# Designing a minibinder for an ISAs1 family transposase

The target is an ISAs1 family transposase from Micromonospora.

Target sequence: MPMLDTLDLAGAVITADALHTQREHARWLVEKKAGYVFVVKGNQKHLYRQVKALPWAKIPILDQTHDRGHGRHDIRRLQTVTCLGPLALDFPHASQALRIRRRRYNPATDRWSTITVYAITNLTAEQADPAELADWLRGHWSIEVLHHIRDTTYREDASRL

Starting binder: RHIIVRIKIRFEDDGEEIEMNIQMRMKSPRQLANLPRIIIFFLRSLGKRAKIISVEIEIEIED

Co-folded model of the target and the binder:
């Protein structure tokens, strides 16, 4: 059956777990005119190193949200980088890289924890603003982060000094 | 208006139970016709040794 007869994903945005994010998924989704937002973790060592090495210290926080409930505080700060020229990534159609830093206050321990998540997207800055990107990742995070949230860093603020 | 599709695939690989989560935000109900091919595409990425336990699909309309 001809693929051109049945598939139209224009305007759709797909997020997926880092464990199963593959170049084939990116190519297929782009062929179907979809946007992707894929989380990047250390299992893709080369891509992860490239994304982590981007000049995040010079990038302003472009979106910030606060969530509160039952004494807990979640603060999410988003940065984006357009991946052009020397900042190009070795991944199909990658246009922007994202860094999301999530800080959570745990009143039971009186401690803050920090989770840093990296992601890539084929959406340009003109196609998706930072708030849209953060929103798309928020739903995906609630599922993925619950499985891996315990490995946090307490050094986020120190690294920004 | 957006349509949110959440797909949860649970499978066993090398004796370990693993959960894959996919979320899609779609602009049009017409795009739901693509779900079978999207699901099959992700299932095929698991390899032949994976034993599928369940596939759960949740569809939500968001204003």
């Amino acid at each position: 059956m001809p693929m051109l007869d049945t598939l139209d994903l224009a305007g759709a945005v797909i997020t997926a777990d880092a464990l199963h994010t593959q170049r084939e998924h990116a190519r297929w989704l782009v062929e179907k005119k979809a946007g992707y937002v894929f989380v990047v973790k250390g299992n893709q060592k080369h891509l992860y190193r490239q994304v982590k090495a981007l000049p995040w210290a010079k990038i302003p926080i472009l979106d910030q949200t606060h969530d509160r409930g039952h004494g807990r505080h979640d603060i999410r700060r988003l940065q984006t980088v357009t991946c052009l020229g020397p900042l190009a990534l070795d991944f199909p159609h990658a246009s922007q890289a994202l860094r999301i830093r999530r800080r959570r206050y745990n009143p039971a321990t009186d401690r803050w924890s920090t989770i840093t998540v990296y992601a890539i997207t084929n959406l340009t800055a003109e196609q998706a603003d930072p708030a849209e990107l953060a929103d798309w990742l928020r739903g995906h995070w609630s599922i993925e982060v619950l499985h891996h949230i315990r490995d946090t860093t307490y050094r986020e603020d120190a690294s920004r000094l | 208006r957006h349509i949110i599709v959440r797909i949860k695939i649970r499978f066993e690989d090398d004796g370990e139970e693993i959960e894959m989560n996919i979320q899609m935000r779609m602009k049009s109900p017409r795009q739901l016709a693509n779900l079978p091919r999207i699901i099959i595409f992700f299932l095929r990425s698991l390899g032949k040794r994976a034993k599928i336990i369940s596939v759960e699909i949740e569809i939500e309309i968001e204003d």

All structures and binding outcomes here are computed predictions, and none has been measured experimentally.

## Ser45→Lys

Binder Ser45 lies in the helix, with no reliable contacts because the starting binder cannot be placed confidently on the target. What does lysine do?

Result: Predicted binding is essentially unchanged, and the placement stays uncertain. The starting binder remains the parent sequence.

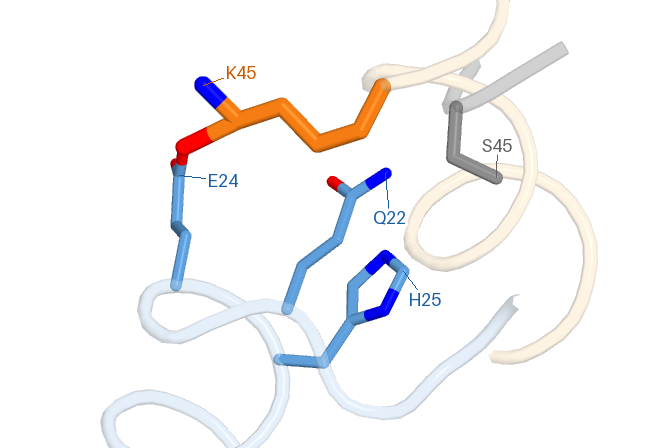
Ser45→Lys near target Gln22, Glu24 and His25, with the old side chain gray, the new one orange and the target blue. Throughout, dashed lines are the polar contacts of just the one model drawn; the text goes by what most predictions agree on, which may be fewer bonds.

## Phe42→Ile

Helix residue Phe42 also has no established partner. How does a smaller, branched side chain fare?

Result: The candidate ranks lower and is dropped. With neither version reliably docked, contacts cannot explain why.

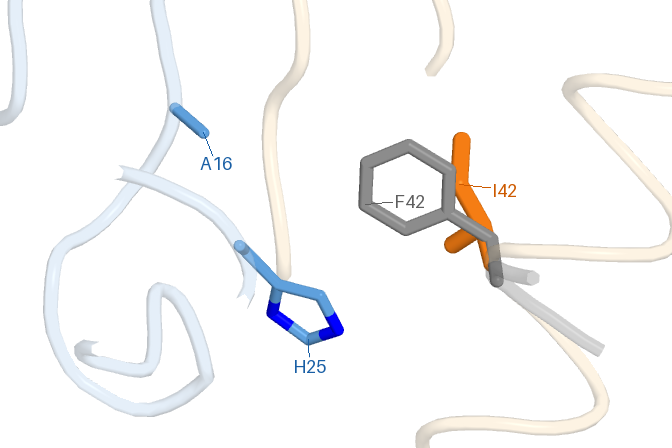
Phe42→Ile near target Ala16 and His25.

## Glu19→Lys and Arg37→Tyr

Neither Glu19, in the binder's second strand, nor Arg37, in its helix, has known contacts. What follows from changing both?

Result: The ranking hardly moves, so the parent sequence stays. Lys19 rests against target His147, while Tyr37 only grazes target Asp5 and Trp28.

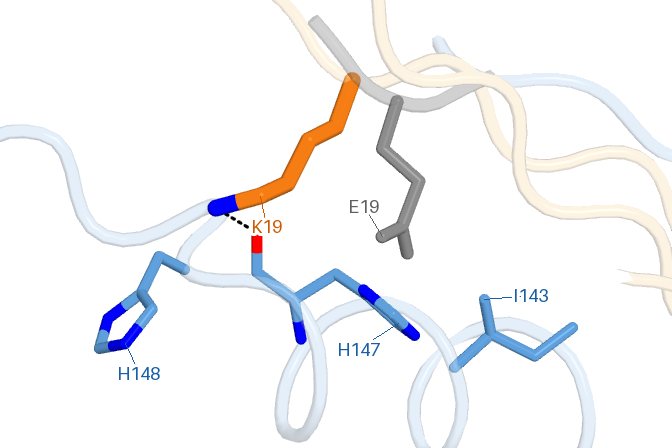
Glu19→Lys near target Ile143, His147 and His148.

## Gln23→Asn and Asn34→Gly

Strand residue Gln23 and helix residue Asn34 likewise lack defined partners. What happens when both shrink?

Result: Predicted binding is stronger, and this becomes the parent sequence. Asn23 forms a backbone hydrogen bond with the backbone of target Thr15, and Gly34 brushes target Leu7. Smaller residues may let the strands meet, though neither mutation is tested alone.

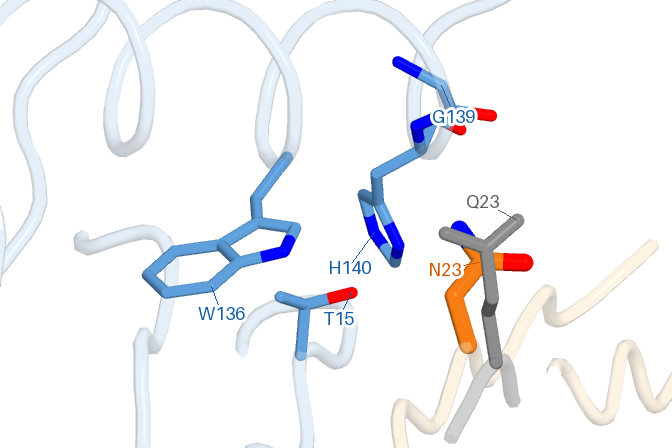
Gln23→Asn near target Thr15, Trp136 and His140.

## Ile22→Val and Arg25→Ile

In the second strand, Ile22 skims target Ile14, Thr15 and Ala16. Arg25 pairs its backbone with target Val13, lies against Trp136 and forms a salt bridge with Glu132. How do valine and isoleucine compare?

Result: The candidate ranks higher and is carried forward. Ile25 keeps the Val13 and Trp136 contacts without the salt bridge, Val22 makes only light contact, and binder Phe42 leaves target Leu19. Both new residues favor strands, which may steady the pairing.

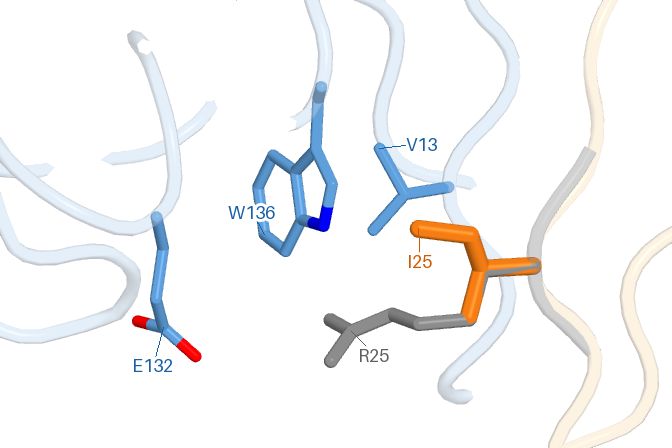
Arg25→Ile near target Val13, Glu132 and Trp136.

## Asn23→Lys and Phe42→Val

Binder Asn23 pairs with target Thr15, and Phe42 leans on target His25. What do lysine and valine do here?

Result: Predicted binding is far weaker, and both are discarded. The binder loses its defined position. A long, charged residue may disturb the strand pairing, or valine may leave a gap where the ring sat.

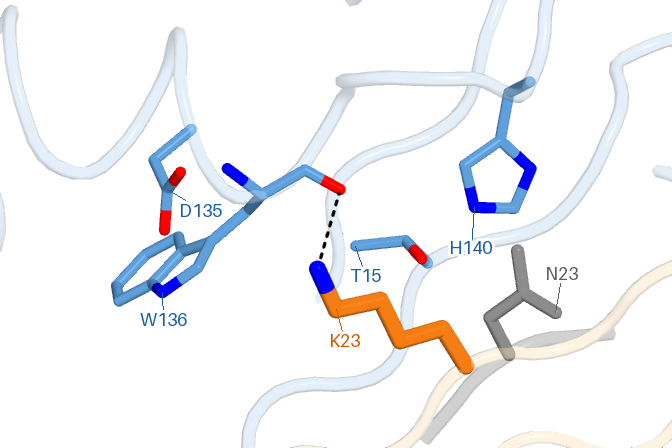
Asn23→Lys near target Thr15, Asp135, Trp136 and His140.

## Asn21→Ser and Ile38→Trp

Strand residue Asn21 hydrogen-bonds through its backbone to target Asp17, while helix residue Ile38 touches target Leu9 and Trp28. What if one shrinks and the other grows?

Result: The pair is predicted to weaken binding and is not kept. Ser21 retains some bonding to Asp17 but loses the backbone pairing. Trp38 keeps the same partners, yet binder Gln31 and Phe41 lose contact with target Leu9 and His25, respectively, perhaps through crowding.

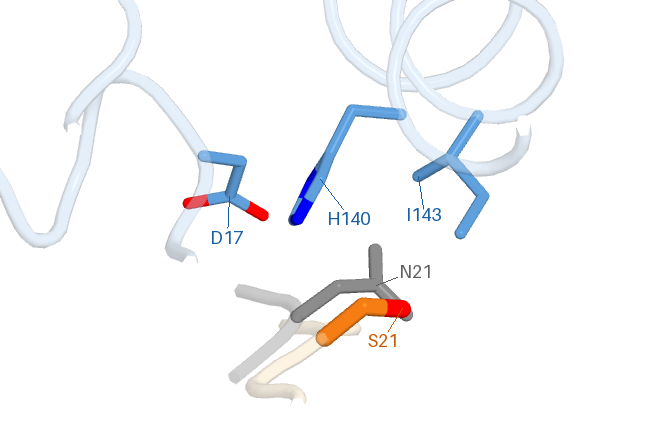
Asn21→Ser near target Asp17, His140 and Ile143.

## Lys27→Pro

Lys27, in the loop between the binder's strand and helix, touches target Gly11. What does proline do?

Result: This mutation is predicted to strengthen binding and joins the parent sequence. Pro27 meets both Gly11 and Ala12, and binder Phe42 gains target Ile14 and Ala16. Proline probably stiffens the loop in a shape that seats the helix.

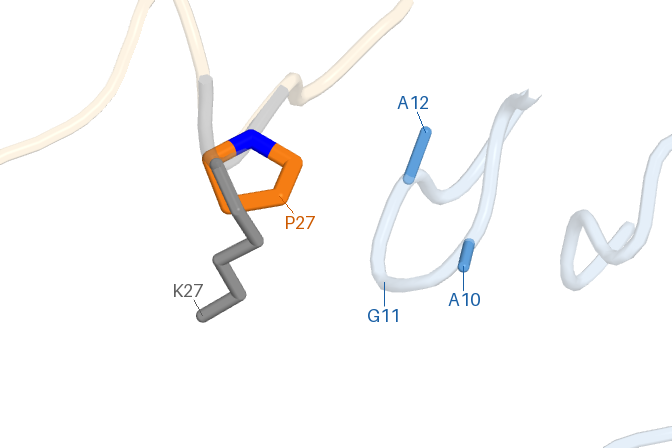
Lys27→Pro near target Ala10, Gly11 and Ala12.

## Arg37→Glu and Ser45→Val

Binder Arg37 forms a salt bridge with target Asp5 and touches Leu7, but sits near the similarly charged Lys32. Binder Ser45 hydrogen-bonds to target His25. How do an acid and a nonpolar residue fare?

Result: Predicted binding is about level, and the parent sequence stands. Glu37 contacts target Leu7 and Trp28, and Val45 contacts Glu24 and His25. Binder Lys48 gains a salt bridge to Glu24, while Phe42 trades Ile14 and Ala16 for Leu29 and a bond to His25. Gains and losses apparently cancel.

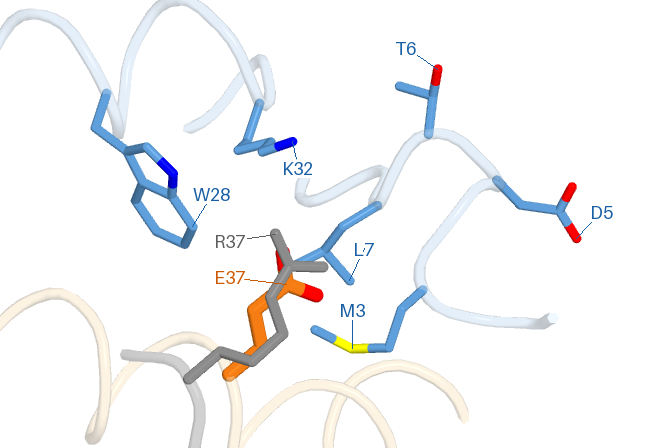
Arg37→Glu near target Asp5, Leu7, Trp28 and Lys32.

## Val22→Tyr

Binder Val22 lightly touches the target strand at Ile14, Thr15 and Ala16. What does a large ring do here?

Result: The candidate ranks lower and is set aside. Tyr22 presses on target Ala16 and hydrogen-bonds to His25, but binder Pro27 loses Gly11 and Ala12, and Gln31 loses its bond to Asp8. The ring may lever the binder off this target loop.

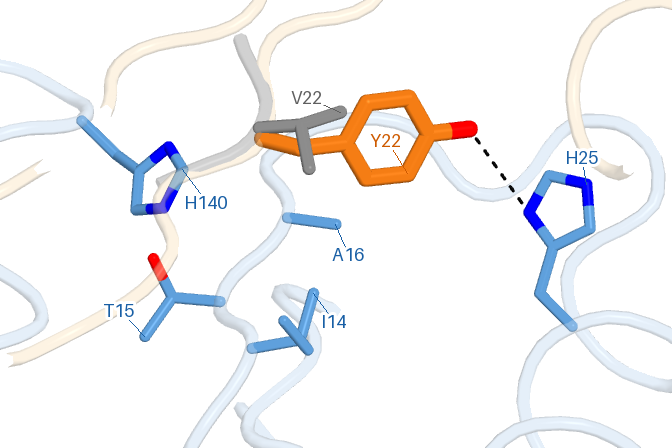
Val22→Tyr near target Ile14, Ala16 and His25.

## Gln31→Leu and Phe42→Glu

In the helix, Gln31 hydrogen-bonds to the backbone of target Asp8 and Ala10 and touches Leu9. Phe42 covers target Ile14, Ala16 and His25. What happens when their polarities are exchanged?

Result: Predicted binding falls sharply, with no dependable docking, and neither mutation is kept. Leucine's side chain cannot hydrogen-bond, and glutamate brings charge to a largely nonpolar patch, so either could be responsible.

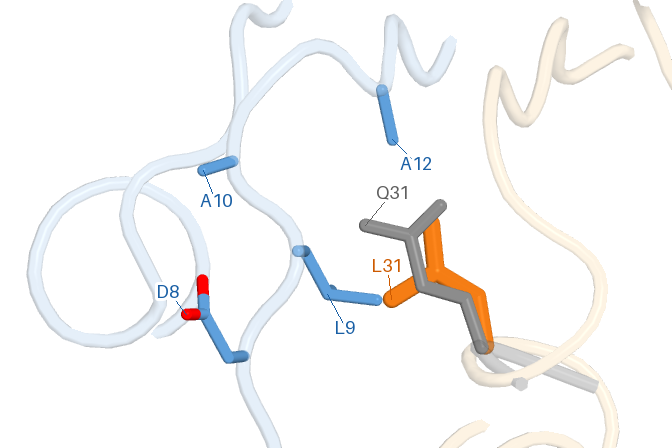
Gln31→Leu, laid onto the parent sequence's pose, near target Asp8, Leu9 and Ala10.

## Gln31→Arg and Ile40→Arg

Binder Gln31 holds the target's Asp8–Ala10 loop, whereas helix residue Ile40 has no lasting contact. What does arginine do at both?

Result: The candidate ranks far lower and is dropped. The binder shifts, Arg31 bonds only to Ala10, and binder Phe42 loses target Ile14. Arg40 makes no steady contact, leaving its part unclear.

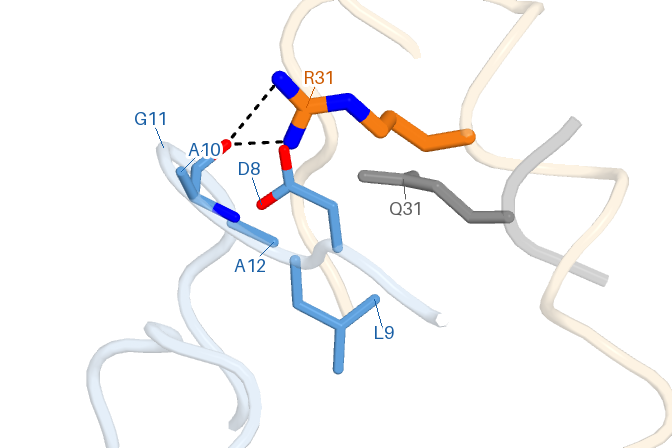
Gln31→Arg near target Asp8, Leu9 and Ala10.

## Gln31→Arg and Phe41→Ser

Gln31 again starts on that loop, and helix residue Phe41 lies against target Glu24, His25 and Trp28. How does arginine fare alongside serine?

Result: Predicted binding is much weaker, so the parent sequence stays. No reliable placement remains. Serine probably cannot replace the ring's broad contact with the target helix, although Arg31 may contribute.

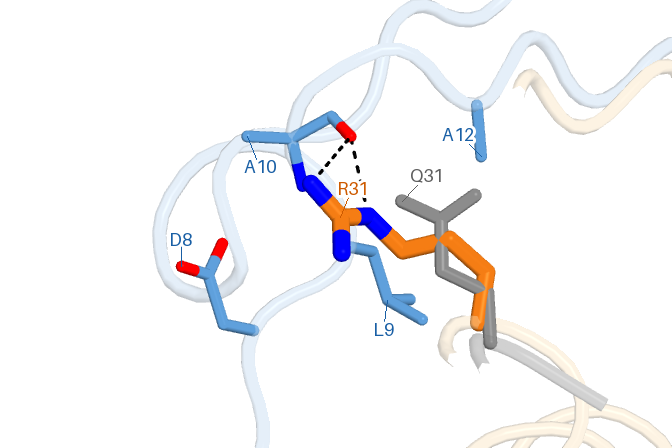
Gln31→Arg beside target Asp8, Leu9, Ala10 and Ala12.

## Gln31→Arg and Ile38→Val

Binder Gln31 and Ile38 both touch target Leu9, and Ile38 also reaches Trp28. What if arginine accompanies a shorter residue at 38?

Result: The candidate ranks about the same and is not adopted. Arg31 keeps glutamine's backbone bonds and adds a salt bridge to target Asp8, while Val38 retains only Trp28. Arginine can evidently fit, so its earlier outcomes seem to depend on the accompanying mutations.

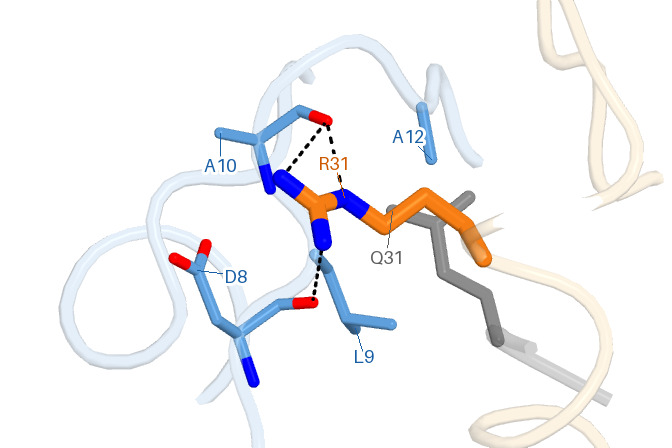
Gln31→Arg with target Asp8, Leu9, Ala10 and Ala12.

## Asn21→Ser and Gln31→Arg

Binder Asn21 now bonds to target Asp17 through both backbone and side chain, and Gln31 holds the Asp8–Ala10 loop. What follows from changing them together?

Result: The pair is predicted to weaken binding greatly and is discarded. Ser21 only skims Asp17 and nearby residues, and Arg31 keeps just Ala10. Both Ser21 candidates lose the backbone pairing, suggesting that asparagine helps maintain it.

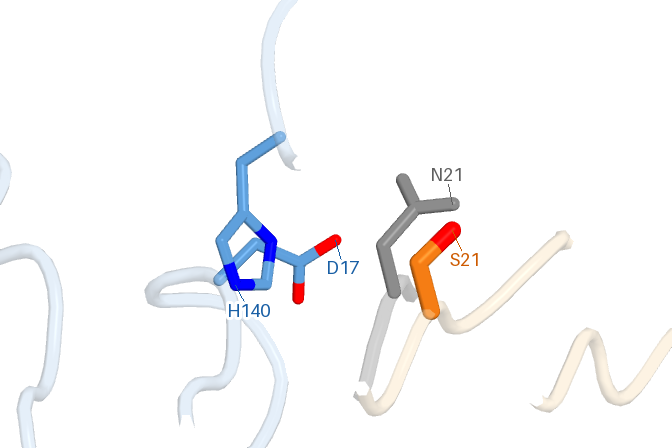
Asn21→Ser near target Asp17 and His140.

## Met20→Ala and Met24→Ile

In the binder's second strand, Met20 touches target Ala18 and Met24 touches Ile14. How do less flexible replacements fare?

Result: Predicted binding is stronger, giving a new parent sequence. Ala20 nestles against target Leu19 and His20, with a backbone hydrogen bond to His20, and Ile24 keeps Ile14. Binder Phe11 gains Leu19 and Val22 gains His20, though Asn21 loses its side-chain bond and the helix sheds some contacts. Alanine may permit a closer approach while isoleucine steadies the strand.

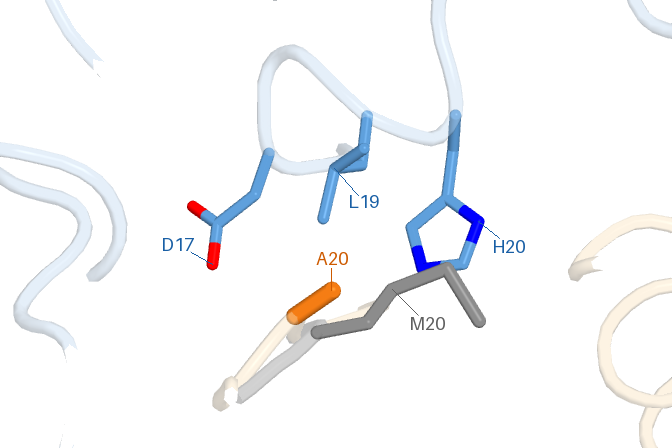
Met20→Ala, with the old binder laid onto the new pose, near target Asp17, Leu19 and His20.

## Lys8→Arg and Ile40→Arg

Neither Lys8, in the binder's first strand, nor helix residue Ile40 consistently touches the target. What do arginines do here?

Result: Predicted binding barely changes, and the parent sequence is retained. Neither arginine finds a steady partner, which probably explains the indifference.

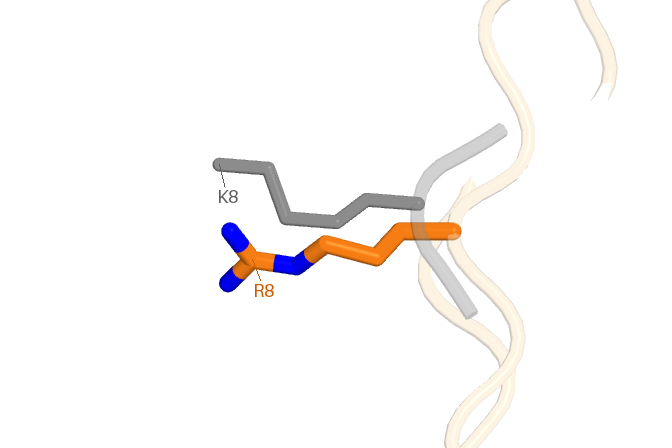
Lys8→Arg, with no target residue close enough to draw.

## The final design

The best design ranks far above the start and has a confidently predicted interface. It carries Met20→Ala, Ile22→Val, Gln23→Asn, Met24→Ile, Arg25→Ile, Lys27→Pro and Asn34→Gly.

Final binder: RHIIVRIKIRFEDDGEEIEANVNIIMPSPRQLAGLPRIIIFFLRSLGKRAKIISVEIEIEIED

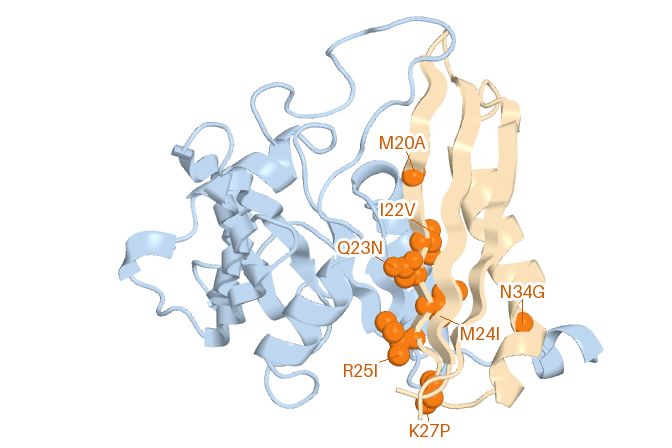
The final complex, with the target pale blue, the binder pale orange and side chains that differ from the start as orange spheres.

## What this target wants from a binder

The predictions favor a strand whose backbone pairs with target Asp17, Thr15 and Val13 through binder Asn21, Asn23 and Ile25. Compact nonpolar residues suit the surrounding positions: Ala20 by target Leu19 and His20, Val22 by His20, Ile24 on Ile14, and Ile25 on Trp136. Binder Pro27 fits the target's Gly11–Ala12 loop.

On the binder's helix, they favor a hydrogen-bond donor at 31 for the backbone of target Asp8 and Ala10, and a moderate nonpolar residue at 38 for Leu7 and Leu9. Aromatic rings suit 41, against target His25 and Trp28, and 42, against Ile14, His20 and His25. Positions 37 and 45 appear more tolerant.

The predictions argue against tyrosine at 22. With less certainty, since the evidence comes mostly from paired mutations, they also disfavor serine at 21, lysine at 23, leucine at 31, tryptophan at 38 and removing either ring at 41 or 42.